# Side-chain chemistry at a minibinder interface with a ToxN/AbiQ toxin

A protein surface that mixes positive charge with nonpolar patches poses a problem of placement: a partner must cover the nonpolar groups without stranding charged ones away from water. Such a site was examined here on a type III toxin-antitoxin system toxin of the ToxN/AbiQ family, from Eubacteriales. All structures and binding effects were computational predictions, and none was measured experimentally.

The target sequence was: MSKNRIGFYTIDTDYCDYLRKFDSKVPYTMDSKQTRPFIGILLTVNENTYYAPLSSPKPKHLKMKNQIDFIKINSGKWGAINLNNMIPVHHSLATKVDPNHLQRTYNIQAYGNLLQNQLTWCNLNKSLIISKAEKLYYSVINNKCKIAQRCCDFSLLEQKCQEYSIQLSQTQQPILPNQIPPVPTNGFTQGI

The starting minibinder, of 64 residues, was: MTEEEDRIWDRGHDAMMFGNREAFKRLVRKLPPDLRREYLEFLKPLAKAYMPSFVKIIEDLLKE

Folding the sequences together gives this model.
Amino acid sequence: MSKNRIGFYTIDTDYCDYLRKFDSKVPYTMDSKQTRPFIGILLTVNENTYYAPLSSPKPKHLKMKNQIDFIKINSGKWGAINLNNMIPVHHSLATKVDPNHLQRTYNIQAYGNLLQNQLTWCNLNKSLIISKAEKLYYSVINNKCKIAQRCCDFSLLEQKCQEYSIQLSQTQQPILPNQIPPVPTNGFTQGI
Amino acid sequence: MTEEEDRIWDRGHDAMMFGNREAFKRLVRKLPPDLRREYLEFLKPLAKAYMPSFVKIIEDLLKE
């Protein structure tokens, strides 16, 4: 069976800002704070693909027990996955991050090395991560515990994700130009 | 730890990992002394593993 592997992504800033208007628990991505990567494809429910932010390592990560809304990476030494802040993102709004490319672009080998270690750990623990994300999702939408108060409002955000996608569709009707150059210029290459 | 201190912690970690010495120092100095010491002691092994050039910076800040 072909399995989607876990990757790191940055999420479109305008979209995150849009969602945050409705839920203050949505992570922010401000320029001055450097984009924090998300771990993607944690859970797919009714075509909603979830992405969860990473948190930097903190002393509390070494001392906390794993909880339903939180996963320590390498026993907390490499930070944590904040499932409580996972958000639904249409794949067109997520840009995959290559740790080696970040190193070369920003001349920051150390950050790339940390991200690579986190990525490897996450892929070795993929089933655990997906299982916890799914359990959290259903616990929150069913209002089964106090943990929902710490979490994003998944049902609301799914509604807003769909509304945003419709708006994008209407803006990019058959004429596409999200970033359209005039037709003749840049249509054939994108520097992916 | 307050939400603001938690954000400073995240920003300081990112500043170190991106090699931004001045931002790192500025952010660390915003933390209360006890939290600042805890933060720097926690970061030191990470710096040794991933950002060796920050080890001396962390040690110097711990002496303040």
């Amino acid at each position: 069976m072909s399995k989607n592997r876990i990757g790191f992504y940055t999420i479109d800033t305008d979209y995150c800002d849009y969602l945050r208007k409705f839920d203050s628990k949505v992570p922010y991505t401000m320029d001055s704070k450097q984009t924090r990567p998300f771990i993607g494809i944690l859970l797919t429910v009714n075509e909603n693909t979830y992405y969860a932010p990473l948190s930097s390592p903190k002393p509390k990560h070494l001392k906390m027990k794993n909880q339903i809304d939180f996963i320590k990476i390498n026993s907390g030494k490499w930070g944590a996955i904040n499932l409580n802040n996972m958000i639904p993102v249409h794949h067109s709004l997520a840009t995959k991050v290559d740790p080696n490319h970040l190193q070369r672009t920003y001349n920051i080998q150390a950050y790339g090395n940390l991200l690579q270690n986190q990525l490897t750990w996450c892929n070795l623990n993929k089933s655990l991560i997906i299982s916890k994300a799914e359990k959290l999702y259903y616990s929150v939408i069913n209002n089964k515990c106090k943990i929902a108060q710490r979490c994003c409002d998944f049902s609301l955000l799914e509604q807003k994700c769909q509304e945003y996608s419709i708006q994008l569709s209407q803006t990019q009707q058959p004429i596409l130009p999200n970033q359209i150059p005039p037709v003749p210029t840049n249509g054939f290459t994108q520097g992916i | 730890m307050t939400e603001e201190e938690d954000r400073i912690w995240d920003r300081g970690h990112d500043a170190m990992m991106f090699g931004n010495r001045e931002a790192f120092k500025r952010l660390v100095r915003k933390l209360p002394p006890d939290l600042r010491r805890e933060y720097l002691e926690f970061l030191k092994p990470l710096a040794k593993a991933y950002m060796p050039s920050f080890v001396k910076i962390i040690e110097d800040l711990l002496k303040e």

Each variant was built on and compared with the reference, the best design up to that point. Swapped residues always belong to the binder, and the residues they contact belong to the target.

## The binder's helices

The first variant combined Asp6→Gly and Arg7→His in helix 1 with Glu38→Asp and Leu46→Glu in helix 3. The starting design had no reliable placement on the target, so the old residues had no assignable partners. Modeling suggested that the binder lost affinity. It remained unplaced, leaving no contacts to explain the loss.

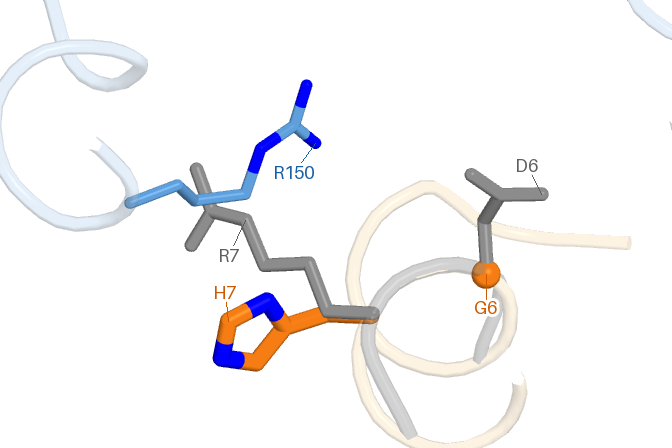
Asp6→Gly and Arg7→His near target Arg150, with the old binder laid onto the new pose, old side chains gray, new ones orange and target residues blue. In every panel, a dashed line is a polar contact in that particular model; the text follows the consensus of the predictions, so the two can differ.

Asp6→Gly was next joined by Asp10→Asn, Asp14→Glu and Tyr50→Phe, again without known partners. Predicted binding was impaired. No dependable pose emerged, and no single swap could be blamed.

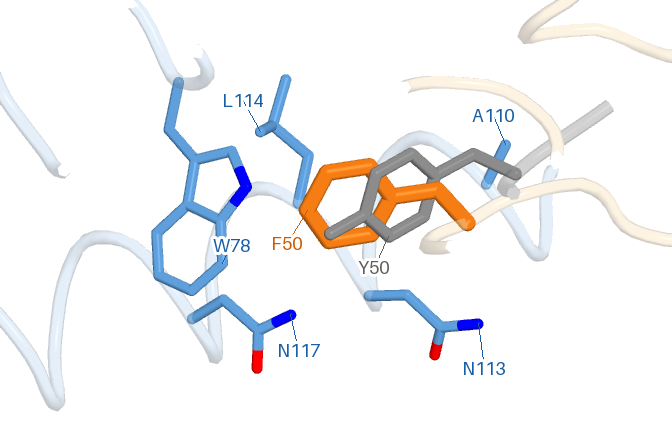
Tyr50→Phe with target Trp78, Asn113, Leu114 and Asn117.

The same unplaced start then received His13→Tyr in helix 1, Pro45→Val and Ala49→Glu in helix 3, and Asp60→Glu in helix 4. By the model's reckoning this was a stronger binder, and it became the reference with all four swaps. Tyr13 lay against target Ser56 and Pro57, Glu49 grazed Lys77, and Val45 and Glu60 made no lasting contact. Aromatic rings pair well with proline, and removing the binder's proline may have steadied helix 3, but neither contribution was isolated.

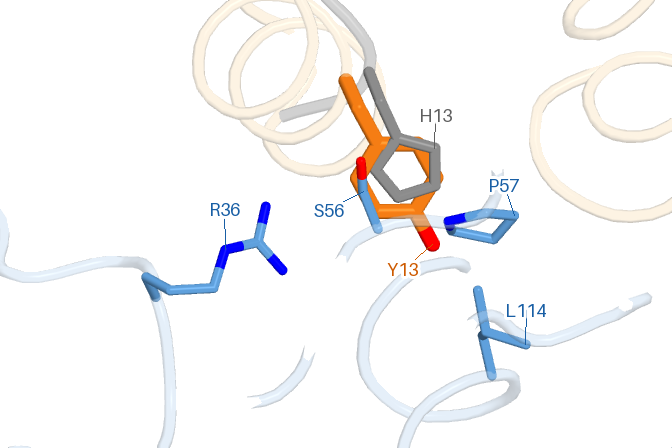
His13→Tyr with target Arg36, Ser56, Pro57 and Leu114.

## The target's Pro57 loop and the binder's amino terminus

Asp10→His replaced a helix 1 residue that formed a salt bridge with target Lys58, hydrogen-bonded to Ser56 and Arg36, and rested against the latter. The computed effect on binding was neutral, and the reference stood. In a shifted pose, His10 kept a hydrogen bond to Ser56 and met Phe38. New contacts, including a salt bridge from binder Glu38 to target Lys63, may have offset the losses.

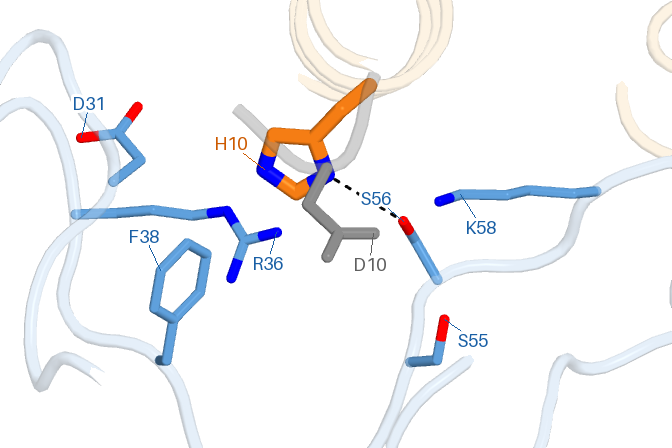
Asp10→His with target Arg36, Phe38, Ser56 and Lys58.

Leu46→Ser shortened a side chain that touched target Pro57. The swap was predicted to leave the interaction essentially unchanged and was not retained. Serine found no stable partner, suggesting that the leucine contact contributed little at this stage.

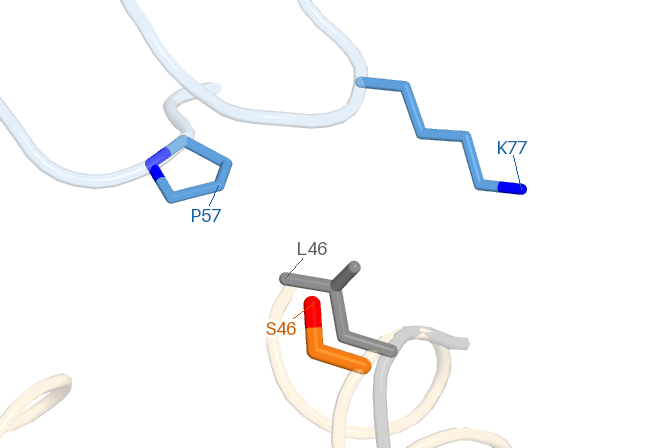
Leu46→Ser with target Pro57 and Lys77.

Met1→Ser altered the amino terminus, which had no persistent target contact. Following this swap, the binder was expected to bind more tightly, and Ser1 entered the reference. It only brushed target Lys60, but the pose moved: binder Tyr50 reached Trp78, while Asp6 lost its salt bridge to Lys58. The benefit was probably indirect.

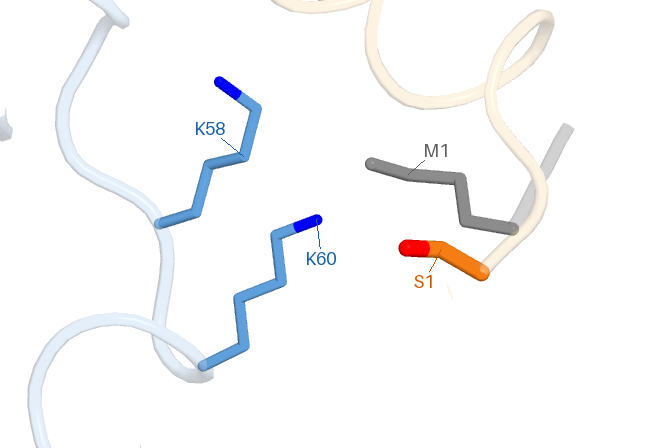
Met1→Ser with target Lys58 and Lys60.

The next variant carried Ser1→Tyr, Arg7→Asp, Leu46→Tyr and Tyr50→Asn. Ser1 had skimmed target Lys60, Arg7 had no regular partner, Leu46 touched Pro57, and Tyr50 covered Trp78 and Leu114. Modeling indicated a large loss of affinity. The binder no longer docked convincingly. Added bulk or lost aromatic packing could have contributed, but the swaps could not be separated.

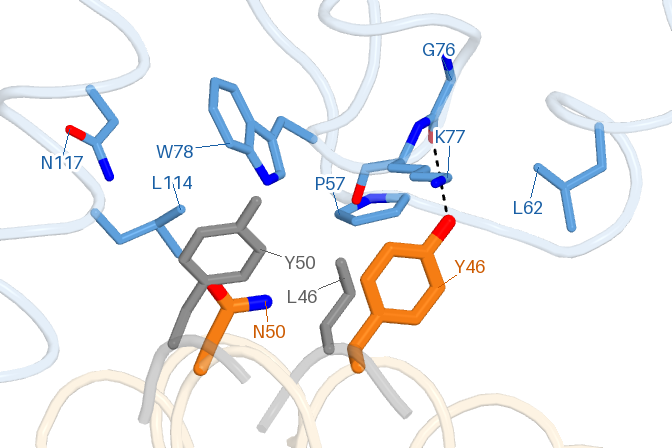
Tyr50→Asn and Leu46→Tyr with target Pro57, Trp78, Leu114 and Asn117.

## The surfaces around target Tyr111 and Pro59

Ala15→Arg, Met17→Leu, Phe18→Tyr and Leu46→Met were made together. Ala15 had been free of the target, while Met17 touched Tyr111, Phe18 touched Leu102, and Leu46 touched Pro57. Computed binding was severely impaired. In the altered pose, Arg15 paired with target Asp31, Leu17 stayed on Tyr111, Tyr18 met Gln34 and Tyr111, and Met46 added Trp78. These contacts did not explain the decline, and showed that more contacts need not mean a better fit.

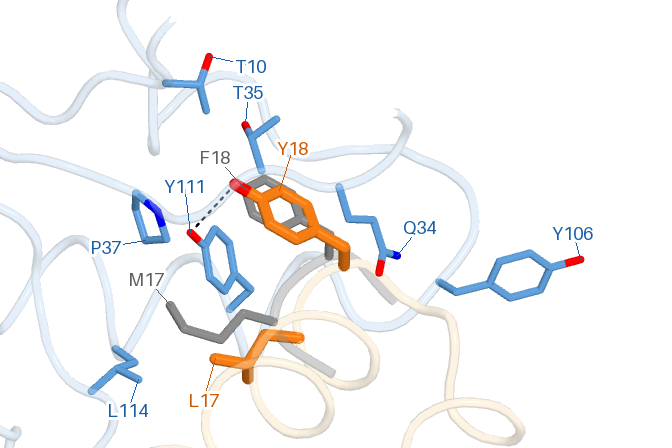
Phe18→Tyr and Met17→Leu with target Gln34, Tyr106, Tyr111 and Leu114.

Met16→Phe changed a helix 1 position without a steady partner. The model judged the variant a weaker binder. Phe16 likewise stayed clear of the target, although neighboring Met17 gained Leu114. The ring may have disturbed the binder's own packing, since the interface offered no explanation.

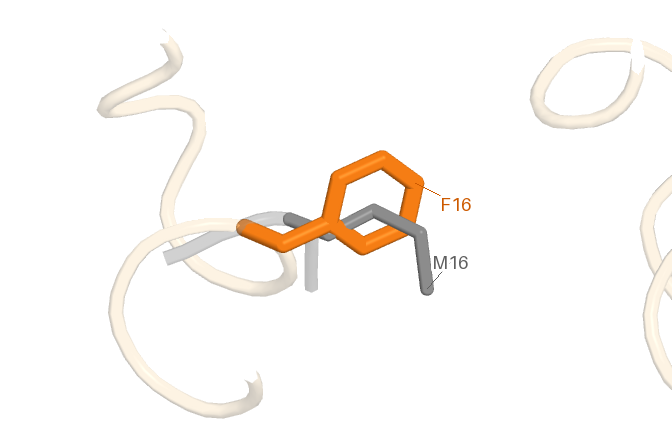
Met16→Phe, with no target residue close enough to be drawn.

Ser1→Gln lengthened the terminal residue that grazed target Lys60. Its predicted effect was strongly detrimental. Gln1 held no contact, the pose shifted, and binder Asp6 and Tyr39 stopped packing against Lys58, with Tyr39 also leaving Pro59. Since serine had also outperformed methionine, a small residue seemed to suit this position.

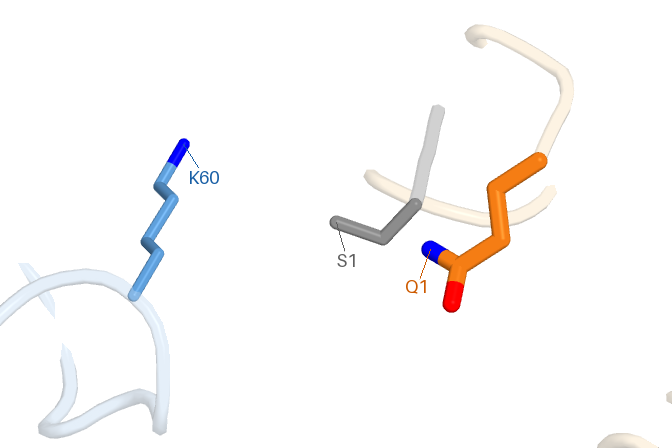
Ser1→Gln with target Lys60.

Glu38→Tyr replaced a helix 3 acid lying against target Pro59. The swap weakened the modeled interaction. Tyrosine still touched Pro59, so the cost may have come from removing negative charge near the target's lysines.

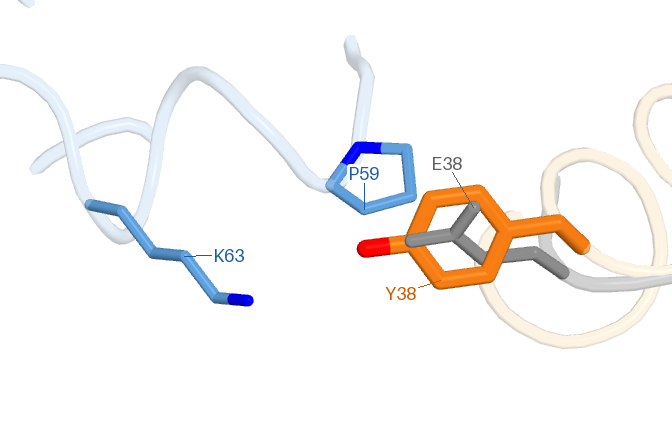
Glu38→Tyr with target Pro59 and Lys63.

Another variant combined Phe18→Tyr, Phe42→Asp, Tyr50→Trp and Met51→Leu. Phe18 had contacted target Leu102, Phe42 spanned Pro57, Lys58, Pro59 and Leu62, Tyr50 covered Trp78 and Leu114, and Met51 skimmed Tyr111 and Leu114. This binder was expected to bind far less tightly. Its pose became uncertain. Putting a carboxylate in place of the broadly packed Phe42 was a plausible cause, though it was never tested alone.

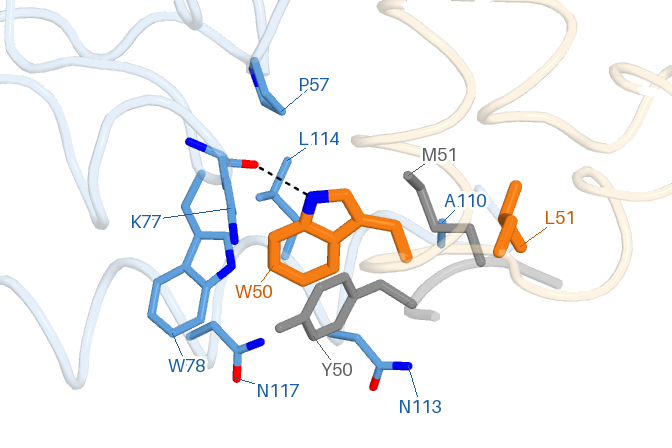
Tyr50→Trp and Met51→Leu with target Trp78, Ala110, Asn113 and Leu114.

Asp6→Tyr, Met16→Trp, Glu38→Gln and Leu46→Ile followed. Asp6 had packed against target Lys58 and formed a salt bridge with Lys60, Met16 had no partner, and Glu38 and Leu46 touched Pro59 and Pro57, respectively. Modeling suggested a steep fall in affinity. No reliable placement remained. Removing two acids that faced a basic loop may have mattered, as may the bulk at position 16.

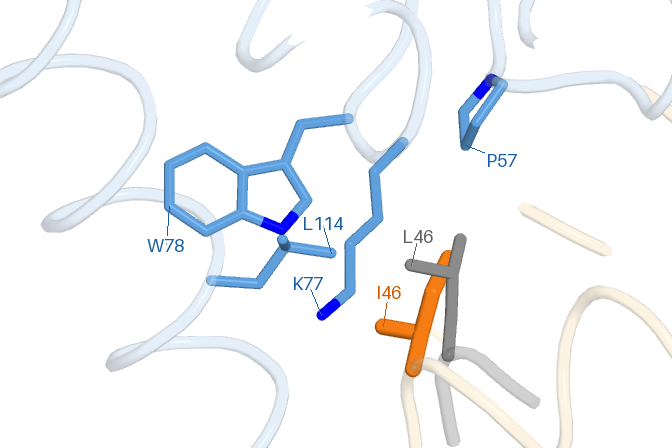
Leu46→Ile with target Pro57, Lys77, Trp78 and Leu114.

Tyr50→Gly removed the ring covering target Trp78 and Leu114. Predicted binding was reduced. Gly50 made a backbone hydrogen bond with Asn113, and binder Glu49 paired with Lys77. These polar gains apparently could not replace the nonpolar packing, and glycine may also have loosened the helix.

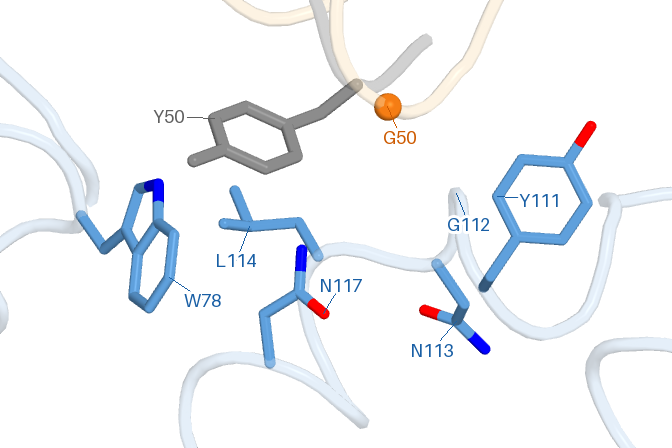
Tyr50→Gly with target Trp78, Asn113, Leu114 and Asn117.

Glu38→Met revisited the acid beside target Pro59. By the model's estimate, the variant was a weaker binder. Methionine kept that contact, and a shift in pose brought binder Phe18 to Tyr111 and Tyr50 into a hydrogen bond with Asn117. Two uncharged replacements had now preserved the packing yet fared worse, pointing to a role for the charge.

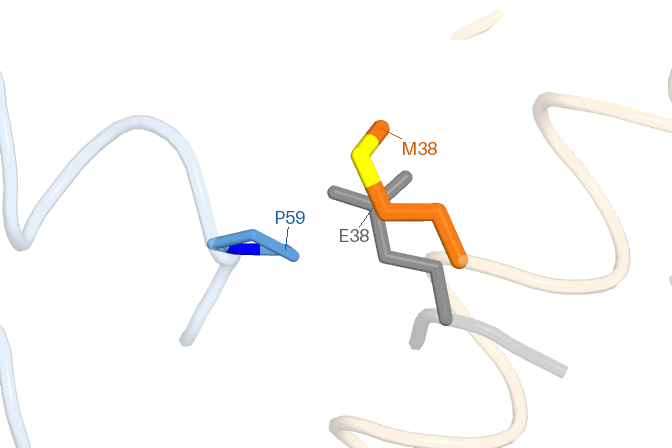
Glu38→Met with target Pro59.

## The middle of the binder's first helix

Trp9→Gln replaced an indole that lay against target Lys58 and hydrogen-bonded to Ser56 and the Pro57 backbone. The computed effect was strongly favorable, and the variant became the reference. Gln9 kept only the Lys58 contact, but the binder resettled, bringing Tyr13 onto Leu114 and Met17 onto Ala110 and Leu114. Binder Tyr39 left Lys58, and Tyr50 left Trp78. The bulky indole had perhaps kept helix 1 from seating against the target's helix.

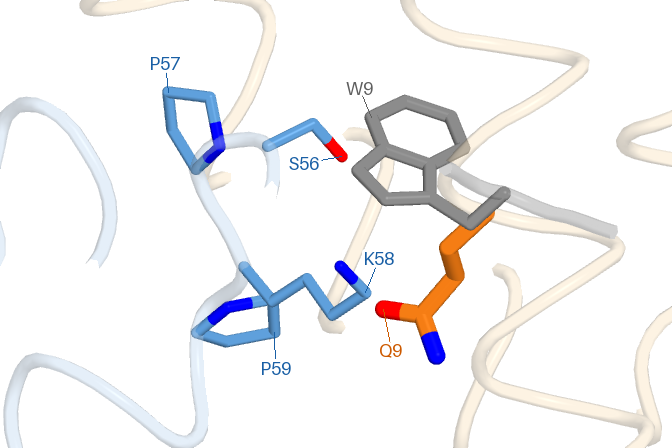
Trp9→Gln with target Ser56, Pro57, Lys58 and Pro59.

Tyr13→Met exchanged the ring spanning target Ser56, Pro57 and Leu114 for a flexible chain. The swap was predicted to weaken the interaction. Met13 reached only Pro57, and binder Asp10 lost its packing and salt bridge with Arg36 and its hydrogen bond to the Ser56 backbone. The ring therefore seemed both to fill this space and to support the adjacent polar contacts.

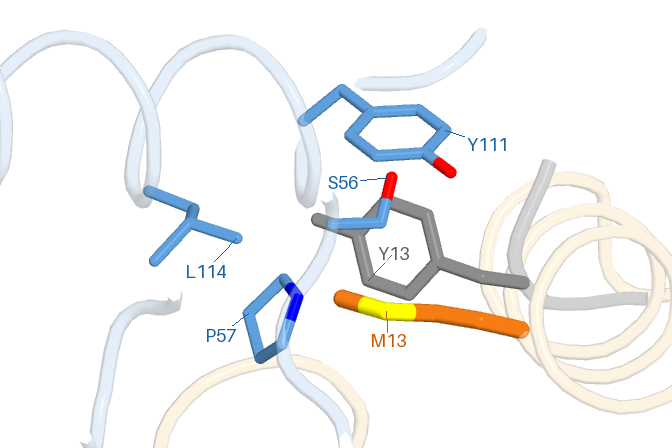
Tyr13→Met with target Ser56, Pro57, Tyr111 and Leu114.

## What the target asks of a binder

The best design was the Trp9→Gln variant, which also carried Met1→Ser, His13→Tyr, Pro45→Val, Ala49→Glu and Asp60→Glu. It had a confidently modeled interface and was predicted to bind far better than the start.

Its sequence was: STEEEDRIQDRGYDAMMFGNREAFKRLVRKLPPDLRREYLEFLKVLAKEYMPSFVKIIEELLKE

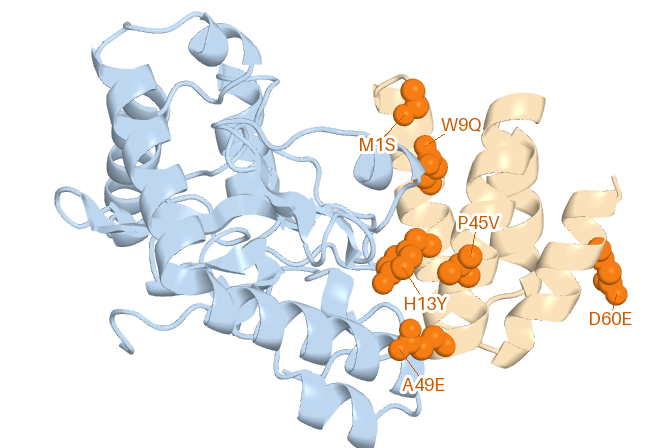
The final complex, with the target pale blue, the binder pale orange and side chains that differ from the start as orange spheres.

The predictions favored nonpolar packing bordered by acids. Binder Tyr13 and Phe42 covered the target's Pro57 loop, with Tyr39 on Pro59. Met17, Phe18 and Tyr50 lay along the target surface from Ile108 to Asn117, and Phe18 also reached Phe188 and Thr189. Single swaps supported the rings at positions 13 and 50, whereas the case for Met17, Phe18 and Phe42 rested mainly on their contacts. Leu46 touched Pro57 and Leu114, but had tolerated serine earlier.

Among the binder's acids, Asp6 paired with target Lys60, Asp10 with Arg36 and Lys58, Asp14 with Arg36, and Glu38 with Lys63. The evidence for charge was clearest at position 38, while position 10 had accepted histidine in an earlier pose.

The predictions also favored a small residue at position 1 and glutamine over tryptophan at position 9. They argued against an aromatic ring at position 16, uncharged hydrophobic residues at position 38, and removal of the rings at positions 13 and 50.